Side chains at a minibinder interface with nucleotide pyrophosphohydrolase

The target is nucleotide pyrophosphohydrolase: MNVSEFQLMMRVIYYEKDLGRGAQGTLNRLRDEVEELREAISAGPGEAISEELADVLAWLASLANIVGMDLERAAMMKYDNACPRCASSPCKCI

The starting minibinder is: SPTFEAQVTDEDTAALRWLFGLDAEGNEEFLRALLQNELVDGEARAAIEAILETLRTDPKRGIREARTFYIRHRLKFSDFYQAEYRRANQ

Computed backbone of the complex, before any changes:
Amino acid sequence: MNVSEFQLMMRVIYYEKDLGRGAQGTLNRLRDEVEELREAISAGPGEAISEELADVLAWLASLANIVGMDLERAAMMKYDNACPRCASSPCKCI
Amino acid sequence: SPTFEAQVTDEDTAALRWLFGLDAEGNEEFLRALLQNELVDGEARAAIEAILETLRTDPKRGIREARTFYIRHRLKFSDFYQAEYRRANQ
């Protein structure tokens, strides 16, 4: 399964709920989930990190659905096997 | 722009939502109807037959496998999904 397919899955499951929250409400949920990921990392290695990474991705995909963006396409348009700022791989930015 | 065209139509979403609501019997009925579709190739046929077996032996797992199939094959079968959704909701 690729990123666009995962995003479609999130649209099927959550789009009506996320639409009810709107873009700002959905973004607030993503911010909360990033804090949960931060806490899981601070607690050390464990299953919680994997779970919070999945939840962060799910909220980002849900937000992308609300703002009408394809995550995979957006990423690939910006990141094309080199740093988008310095055009190098590895990155040479100071 | 990464959003030049709509990623998914409202009709695609409605049909997929309906498919995600099917129980094990509903998924079996739908997948057996899909097997009659001329666009089903050998790979899709093998995947559908495997899901039908899983639906029989482990219904909850079979339902999740069916949902994954519907997402992965949506570009090929979207017209069939929408047609069956309309039929079921008349």
């Amino acid at each position: 399964m690729n990123v666009s397919e995962f995003q479609l899955m999130m649209r099927v499951i959550y789009y009506e709920k996320d639409l009810g929250r709107g873009a700002q409400g959905t973004l607030n949920r993503l911010r909360d989930e990033v804090e949960e990921l931060r806490e899981a990392i601070s607690a050390g290695p464990g299953e919680a990190i994997s779970e919070e990474l999945a939840d962060v991705l799910a909220w980002l995909a849900s937000l992308a659905n609300i703002v009408g963006m394809d995550l995979e396409r957006a990423a690939m348009m910006k990141y094309d096997n080199a740093c988008p700022r310095c055009a190098s791989s590895p990155c040479k930015c100071i | 722009s990464p959003t030049f065209e709509a990623q998914v139509t409202d009709e695609d979403t409605a049909a997929l939502r309906w498919l995600f609501g099917l129980d094990a019997e509903g998924n079996e009925e739908f997948l057996r109807a899909l097997l009659q579709n001329e666009l089903v190739d050998g790979e899709a046929r093998a995947a559908i037959e495997a899901i039908l077996e899983t639906l029989r032996t482990d219904p909850k797992r079979g339902i999740r496998e069916a949902r994954t199939f519907y997402i992965r094959h949506r570009l090929k079968f979207s017209d069939f999904y929408q047609a069956e959704y309309r039929r079921a909701n008349q």

All structures and binding outcomes here are computer predictions, not measurements.

Trial 1 edits the binder with Q7->S + T13->R, and the variant is predicted to bind more weakly than the start, our first reference. Binder Q7 only grazes target S4 and D70, while binder T13 hydrogen-bonds to target R11. The variant has no reliably modelled pose. Facing arginines may repel, but neither edit is tested alone.

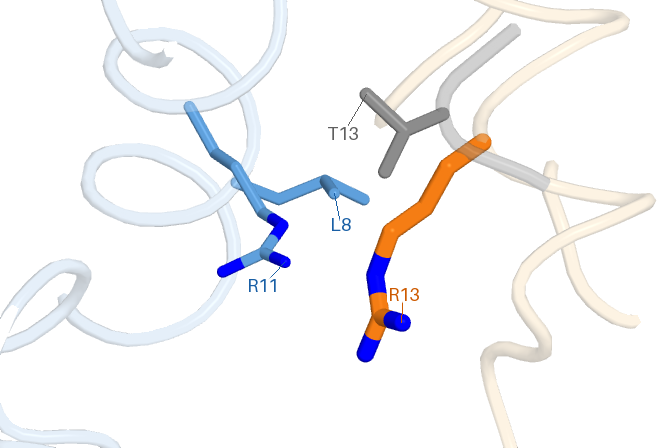
T13->R near target L8 and R11, with the old side chain gray, the new one orange and target residues blue. These views use one predicted model apiece and draw its polar contacts as dashes; the text goes by what most predictions agree on, which may be fewer bonds.

Trial 2 is T3->S, and its computed binding outlook is neutral. Threonine brushes target G68, M69 and D70, and serine brushes target G68 and R73, so there seems little to lose. The reference stays.

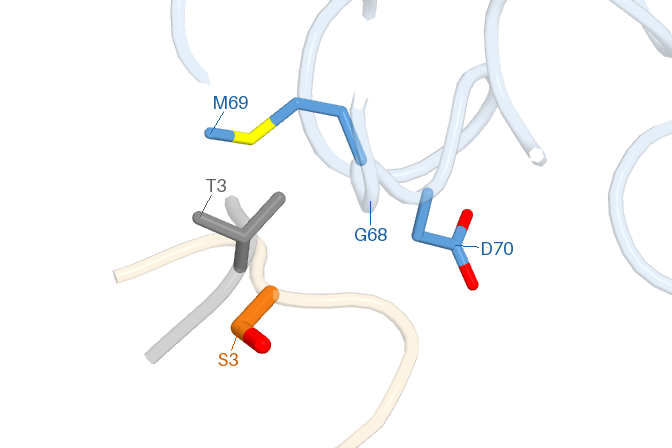
T3->S beside target G68, M69 and D70.

In trial 3 the change is E5->L + T13->V, and the predicted verdict is stabilizing for binding. Binder E5, in a loop, has no steady partner, whereas leucine rests against target S4, Q7, L8 and D70. Valine trades the hydrogen bond to target R11 for packing. Binder F4 also gains target S4 and E5, and binder D10 forms a salt bridge with target R11, while binder P2 leaves target A74 and M77. Burying the leucine plausibly helps, though the credit cannot be divided. This variant becomes the reference.

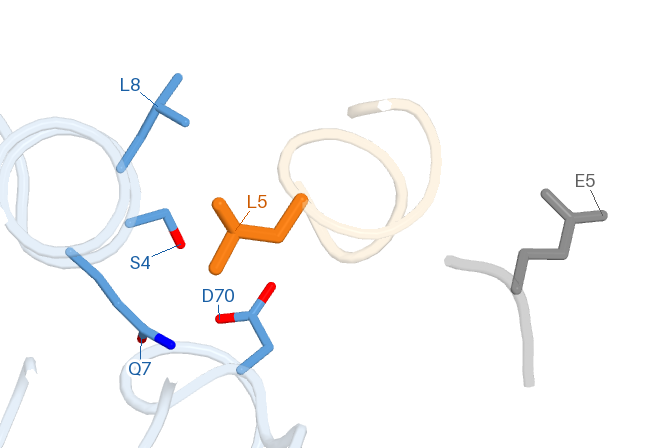
E5->L with target S4, Q7, L8 and D70, the earlier binder laid onto the variant's pose.

Trial 4, I71->F in binder helix 4, is predicted to strongly disfavor binding. Isoleucine lies against target E5 and L8, and with phenylalanine no dependable pose emerges. The rigid ring may be too bulky here.

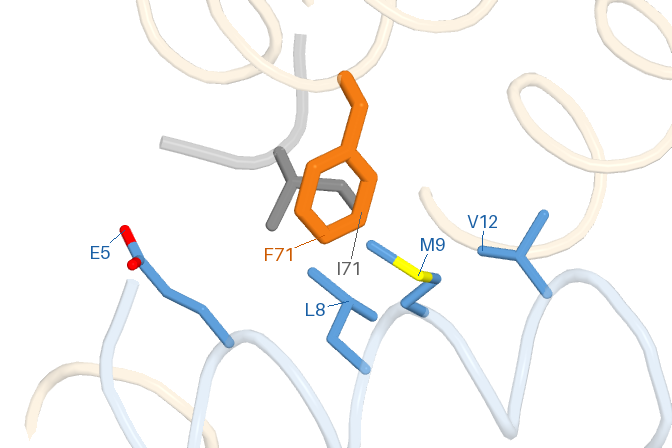
I71->F among target E5, L8, M9 and V12.

Trial 5, L16->W, is modelled as sharply affinity-lowering. This leucine in binder helix 1 covers target L8 and V12, and the variant cannot be placed with confidence. Tryptophan is hydrophobic too, but probably overfills the space.

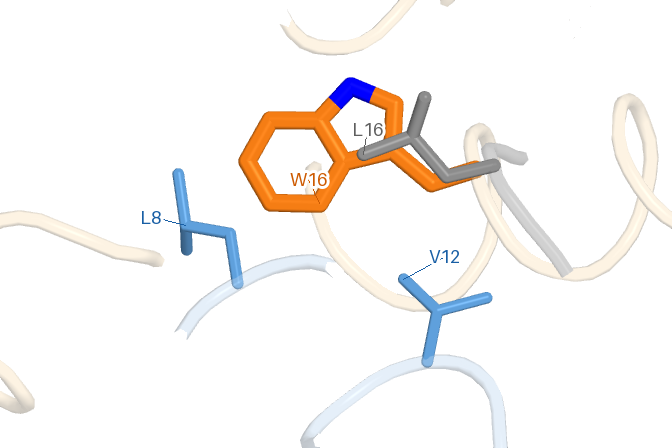
L16->W opposite target L8 and V12.

In trial 6, the R74->P variant shows improved predicted binding. The arginine in binder helix 4 hardly reaches target L8, while proline packs against it. Binder V13 gains target V12 and binder I71 gains target M9, though binder T68 loses target M1. Proline often disturbs helices, but here its compact nonpolar ring may let the surfaces settle together. The edit joins the reference.

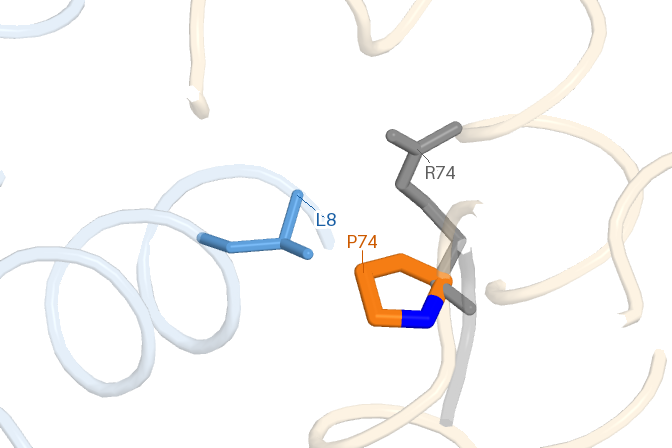
R74->P next to target L8.

Trial 7 combines T3->E + L5->F + V8->L + R72->N, and is expected to be a weaker binder than the reference. Binder positions 5 and 8 keep their partners. Position 3, however, lets go of target D70 and R73, position 72 loses its salt bridge to target E5, and binder V13 leaves target V12. Any of these losses could contribute.

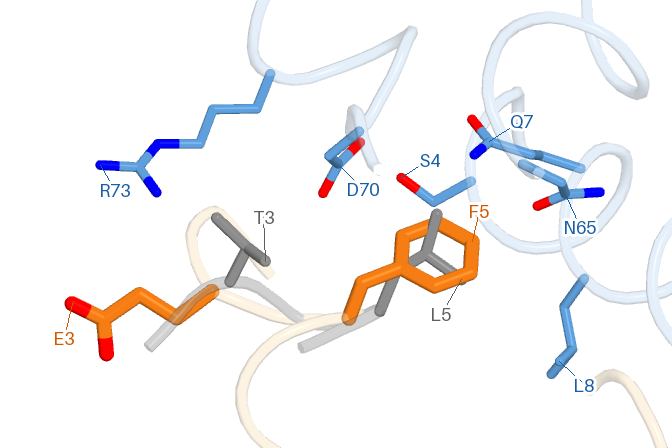
L5->F and T3->E with target S4, Q7, L8, D70 and R73.

For trial 8, L5->R + R17->H, the predicted binding outlook is negative. Arginine gives up the leucine's seat on target S4, Q7, L8 and D70 and merely skims target R11 and N65. Neighboring binder T3 and F4 lose target R73 and S4, respectively. Histidine keeps the hydrogen bond to the backbone of target V12 but drops the salt bridge to target E16. A charge at position 5 may unseat the loop, though that edit is not isolated.

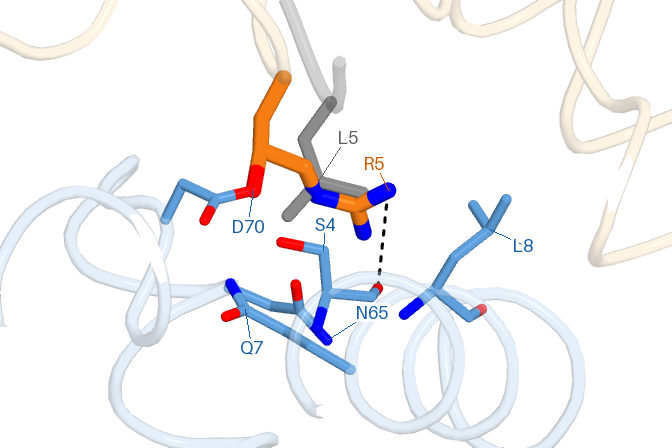
L5->R with target S4, Q7, L8, N65 and D70.

Trial 9 makes D10->T + R17->M + F20->Y + P74->V, and the computed verdict is a more stable complex. The salt bridges to target R11 and E16 both go, and methionine packs against target V12 instead of bonding to its backbone. Tyrosine covers target V12 and I13 as phenylalanine does, the new valine only grazes target L8, and binder V13 loses target V12. These contacts do not readily explain the gain. All four edits pass into the reference.

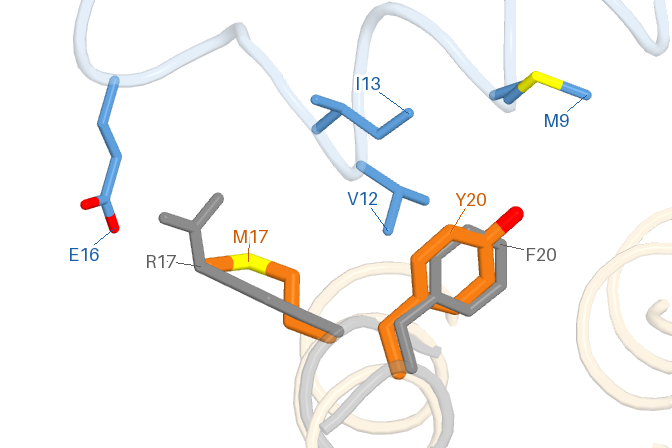
F20->Y and R17->M facing target M9, V12, I13 and E16.

Trial 10, I71->Y, is expected to heavily disfavor binding. Both side chains meet target E5, L8 and M9, so the contacts alone give no reason. Taken with phenylalanine, the result suggests that aromatic rings fit this site poorly.

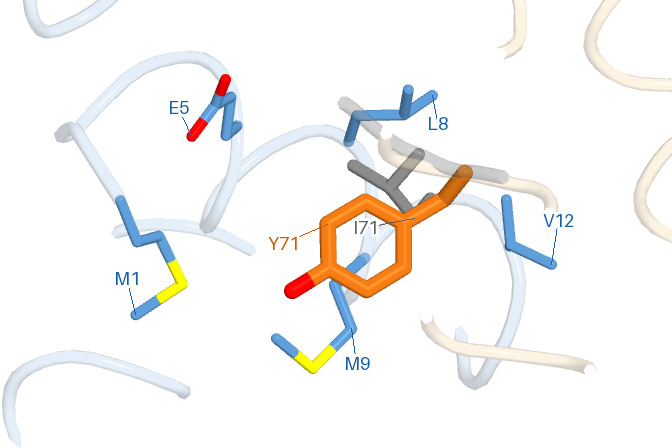
I71->Y among target M1, E5, L8, M9 and V12.

Trial 11, F4->R + Y20->Q + R72->Y + V74->P, is predicted to be strongly affinity-lowering. In the reference, binder F4 lies on target S4, E5 and L8, binder Y20 on target V12 and I13, and binder R72 on target E5. The variant yields no trustworthy pose. Since proline at 74 helps in trial 6, suspicion falls on the other edits, especially the two rings exchanged for polar chains.

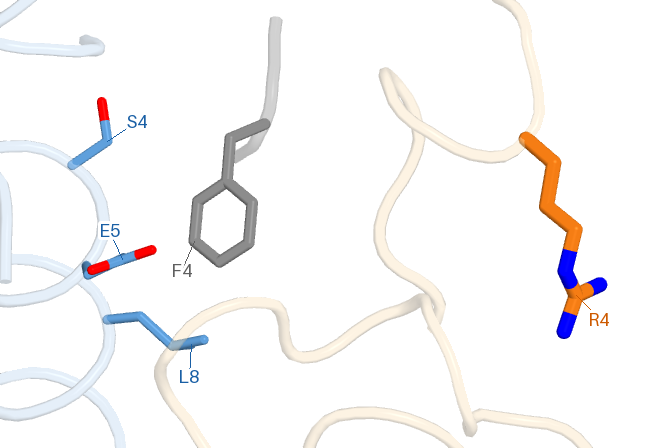
F4->R with target S4, E5 and L8, the variant laid onto the reference pose.

In trial 12, the Y20->F variant shows essentially unchanged predicted binding. Either ring covers target V12 and I13, so the hydroxyl appears dispensable. The reference keeps tyrosine.

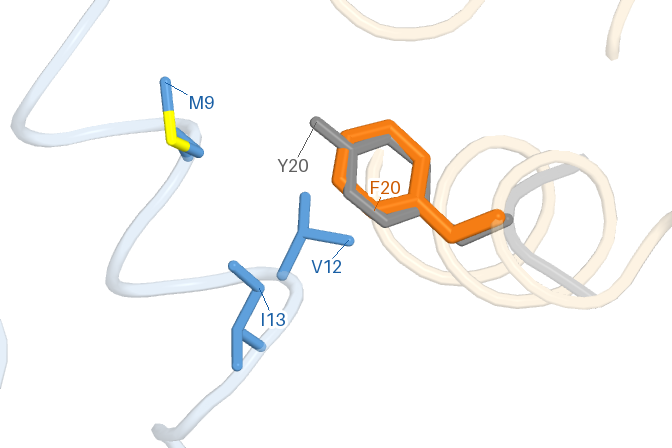
Y20->F over target M9, V12 and I13.

Trial 13, I71->L, is predicted to bind about as well as the reference. Leucine loses target E5 but holds target L8 and M9. A branched aliphatic chain of this size seems sufficient, and isoleucine stays.

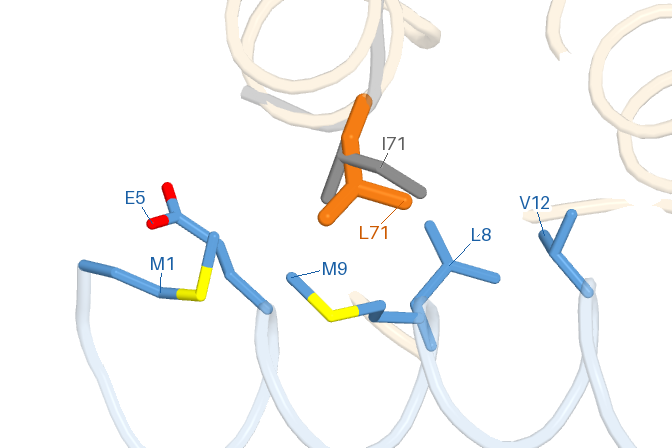
I71->L among target M1, E5, L8, M9 and V12.

Trial 14 is T3->Y + F4->Y, and its modelled binding outlook is negative. Binder position 3 still touches target R73 but loses its hydrogen bond to target D70, while position 4 retains target S4, E5 and L8. The cost may come from bulk at 3 or from partly burying a hydroxyl at 4.

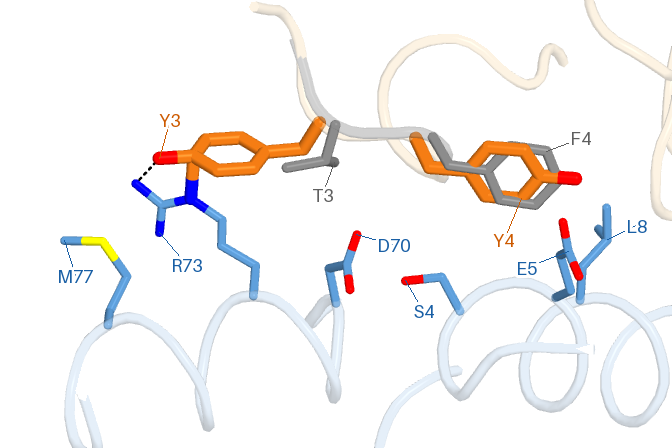
F4->Y and T3->Y with target S4, E5, L8, D70 and R73.

In trial 15 the change is T3->D, and the predicted verdict is neutral for binding. Aspartate replaces the hydrogen bond to target D70 with a salt bridge to target R73. One polar contact apparently substitutes for the other, and the reference keeps threonine.

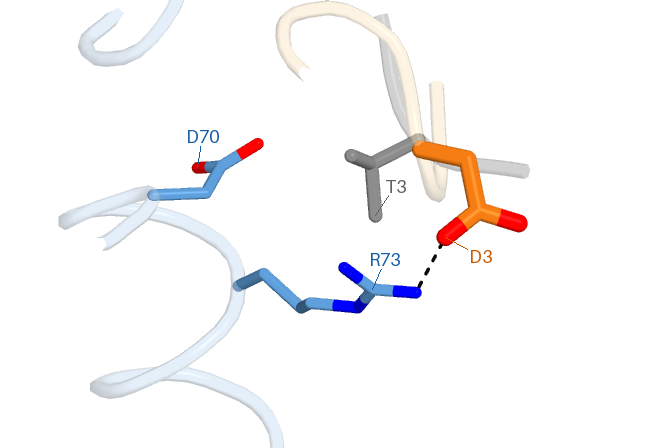
T3->D beside target D70 and R73.

Trial 16, M17->R + Y20->F, has a neutral computed influence on binding. The ring keeps its partners. Arginine packs against target V12 as methionine does, and adds hydrogen bonds to the backbone of target R11 and V12 and a salt bridge to target E16. These bonds may only repay the cost of taking polar groups out of water. The reference is unchanged.

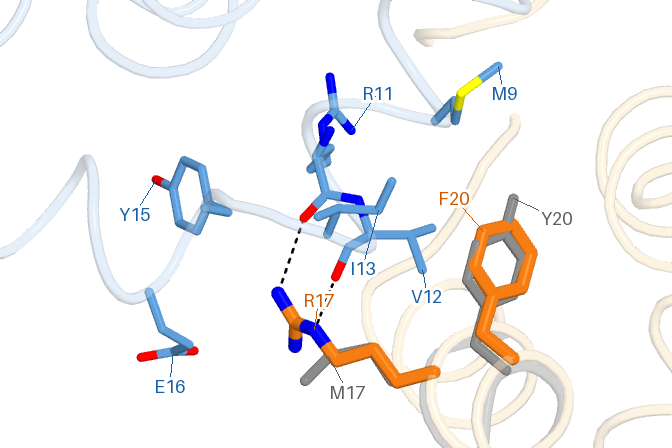
M17->R and Y20->F with target R11, V12, I13 and E16.

Trial 17, Y20->M, is modelled as affinity-lowering. Tyrosine spans target V12 and I13, whereas methionine scarcely reaches the first and misses the second. This patch seems to prefer a broad ring to a thin, flexible chain.

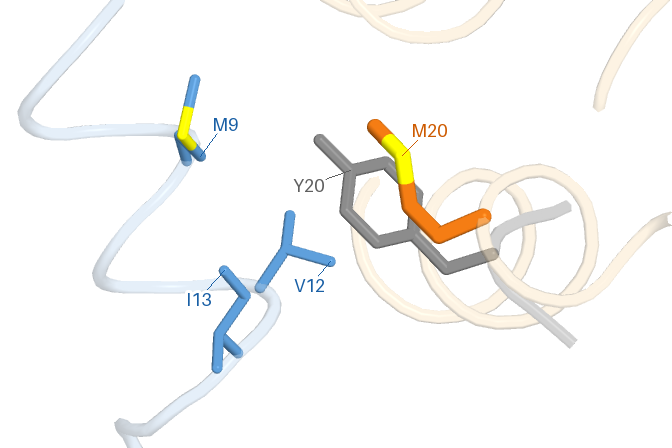
Y20->M over target M9, V12 and I13.

In trial 18, the V8->M + L16->I + M17->L + R72->H variant shows greatly reduced predicted binding. Binder positions 8, 17 and 72 keep their partners, and histidine adds a hydrogen bond to target E5. Position 16, however, loses target L8 while retaining target V12, and binder I71 loses target M9. Isoleucine branches nearer the backbone than leucine and may fit poorly at 16, although the other edits could share the blame.

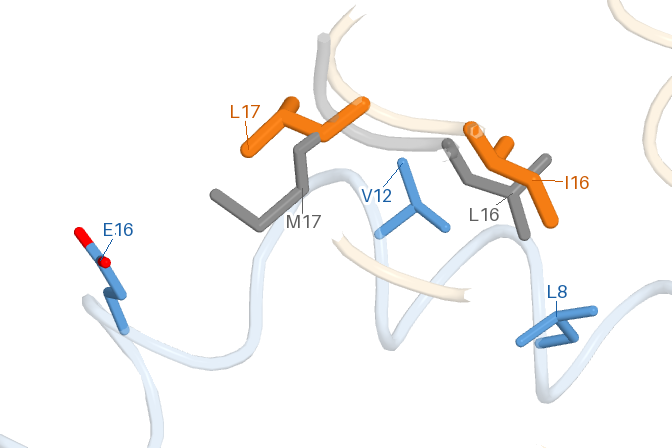
L16->I and M17->L opposite target L8, V12 and E16.

Trial 19, L16->H + I71->M, is predicted to be a far weaker binder than the reference. Binder L16 and I71 share target L8 and also reach target V12 and M9, respectively. With both replaced, no convincing pose is found. Polar histidine on this hydrophobic surface is a likely cause, but methionine is not tested separately.

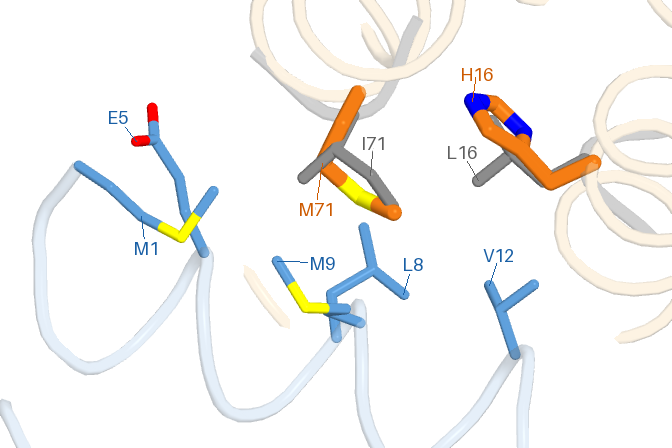
I71->M and L16->H with target E5, L8, M9 and V12.

The best design overall is the trial 9 variant, which has a confidently modelled interface and is predicted to bind far better than the start. Its net edits are E5->L + D10->T + T13->V + R17->M + F20->Y + R74->V, and its sequence is: SPTFLAQVTTEDVAALMWLYGLDAEGNEEFLRALLQNELVDGEARAAIEAILETLRTDPKRGIREARTFYIRHVLKFSDFYQAEYRRANQ

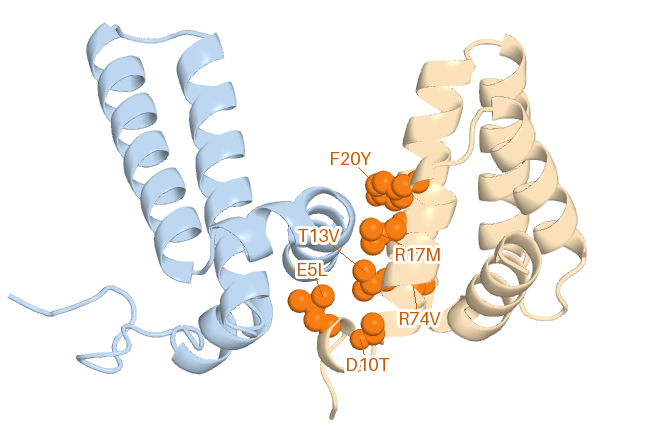
The whole final complex, with the target pale blue, the binder pale orange and side chains that differ from the start as orange spheres.

The predictions favor a binder that covers the target's helical patch of L8, M9, V12 and I13 with closely fitting nonpolar side chains. That means leucine at binder position 16, isoleucine or leucine at 71, and phenylalanine or tyrosine at 20. Binder F4, L5 and V8 surround target L8 from the loop, and the better designs carry valine at 13 and compact proline or valine at 74. Polar contacts allow more choice: threonine or aspartate serves at binder position 3, and methionine or arginine at 17, while binder R72 remains against target E5.

The predictions disfavor aromatic rings at binder position 71, tryptophan at 16 and methionine at 20. On the less certain evidence of combined edits, they also discourage arginine at 4, 5 or 13 and histidine or isoleucine at 16. Overall, they reward hydrophobic side chains of the proper shape more than extra salt bridges.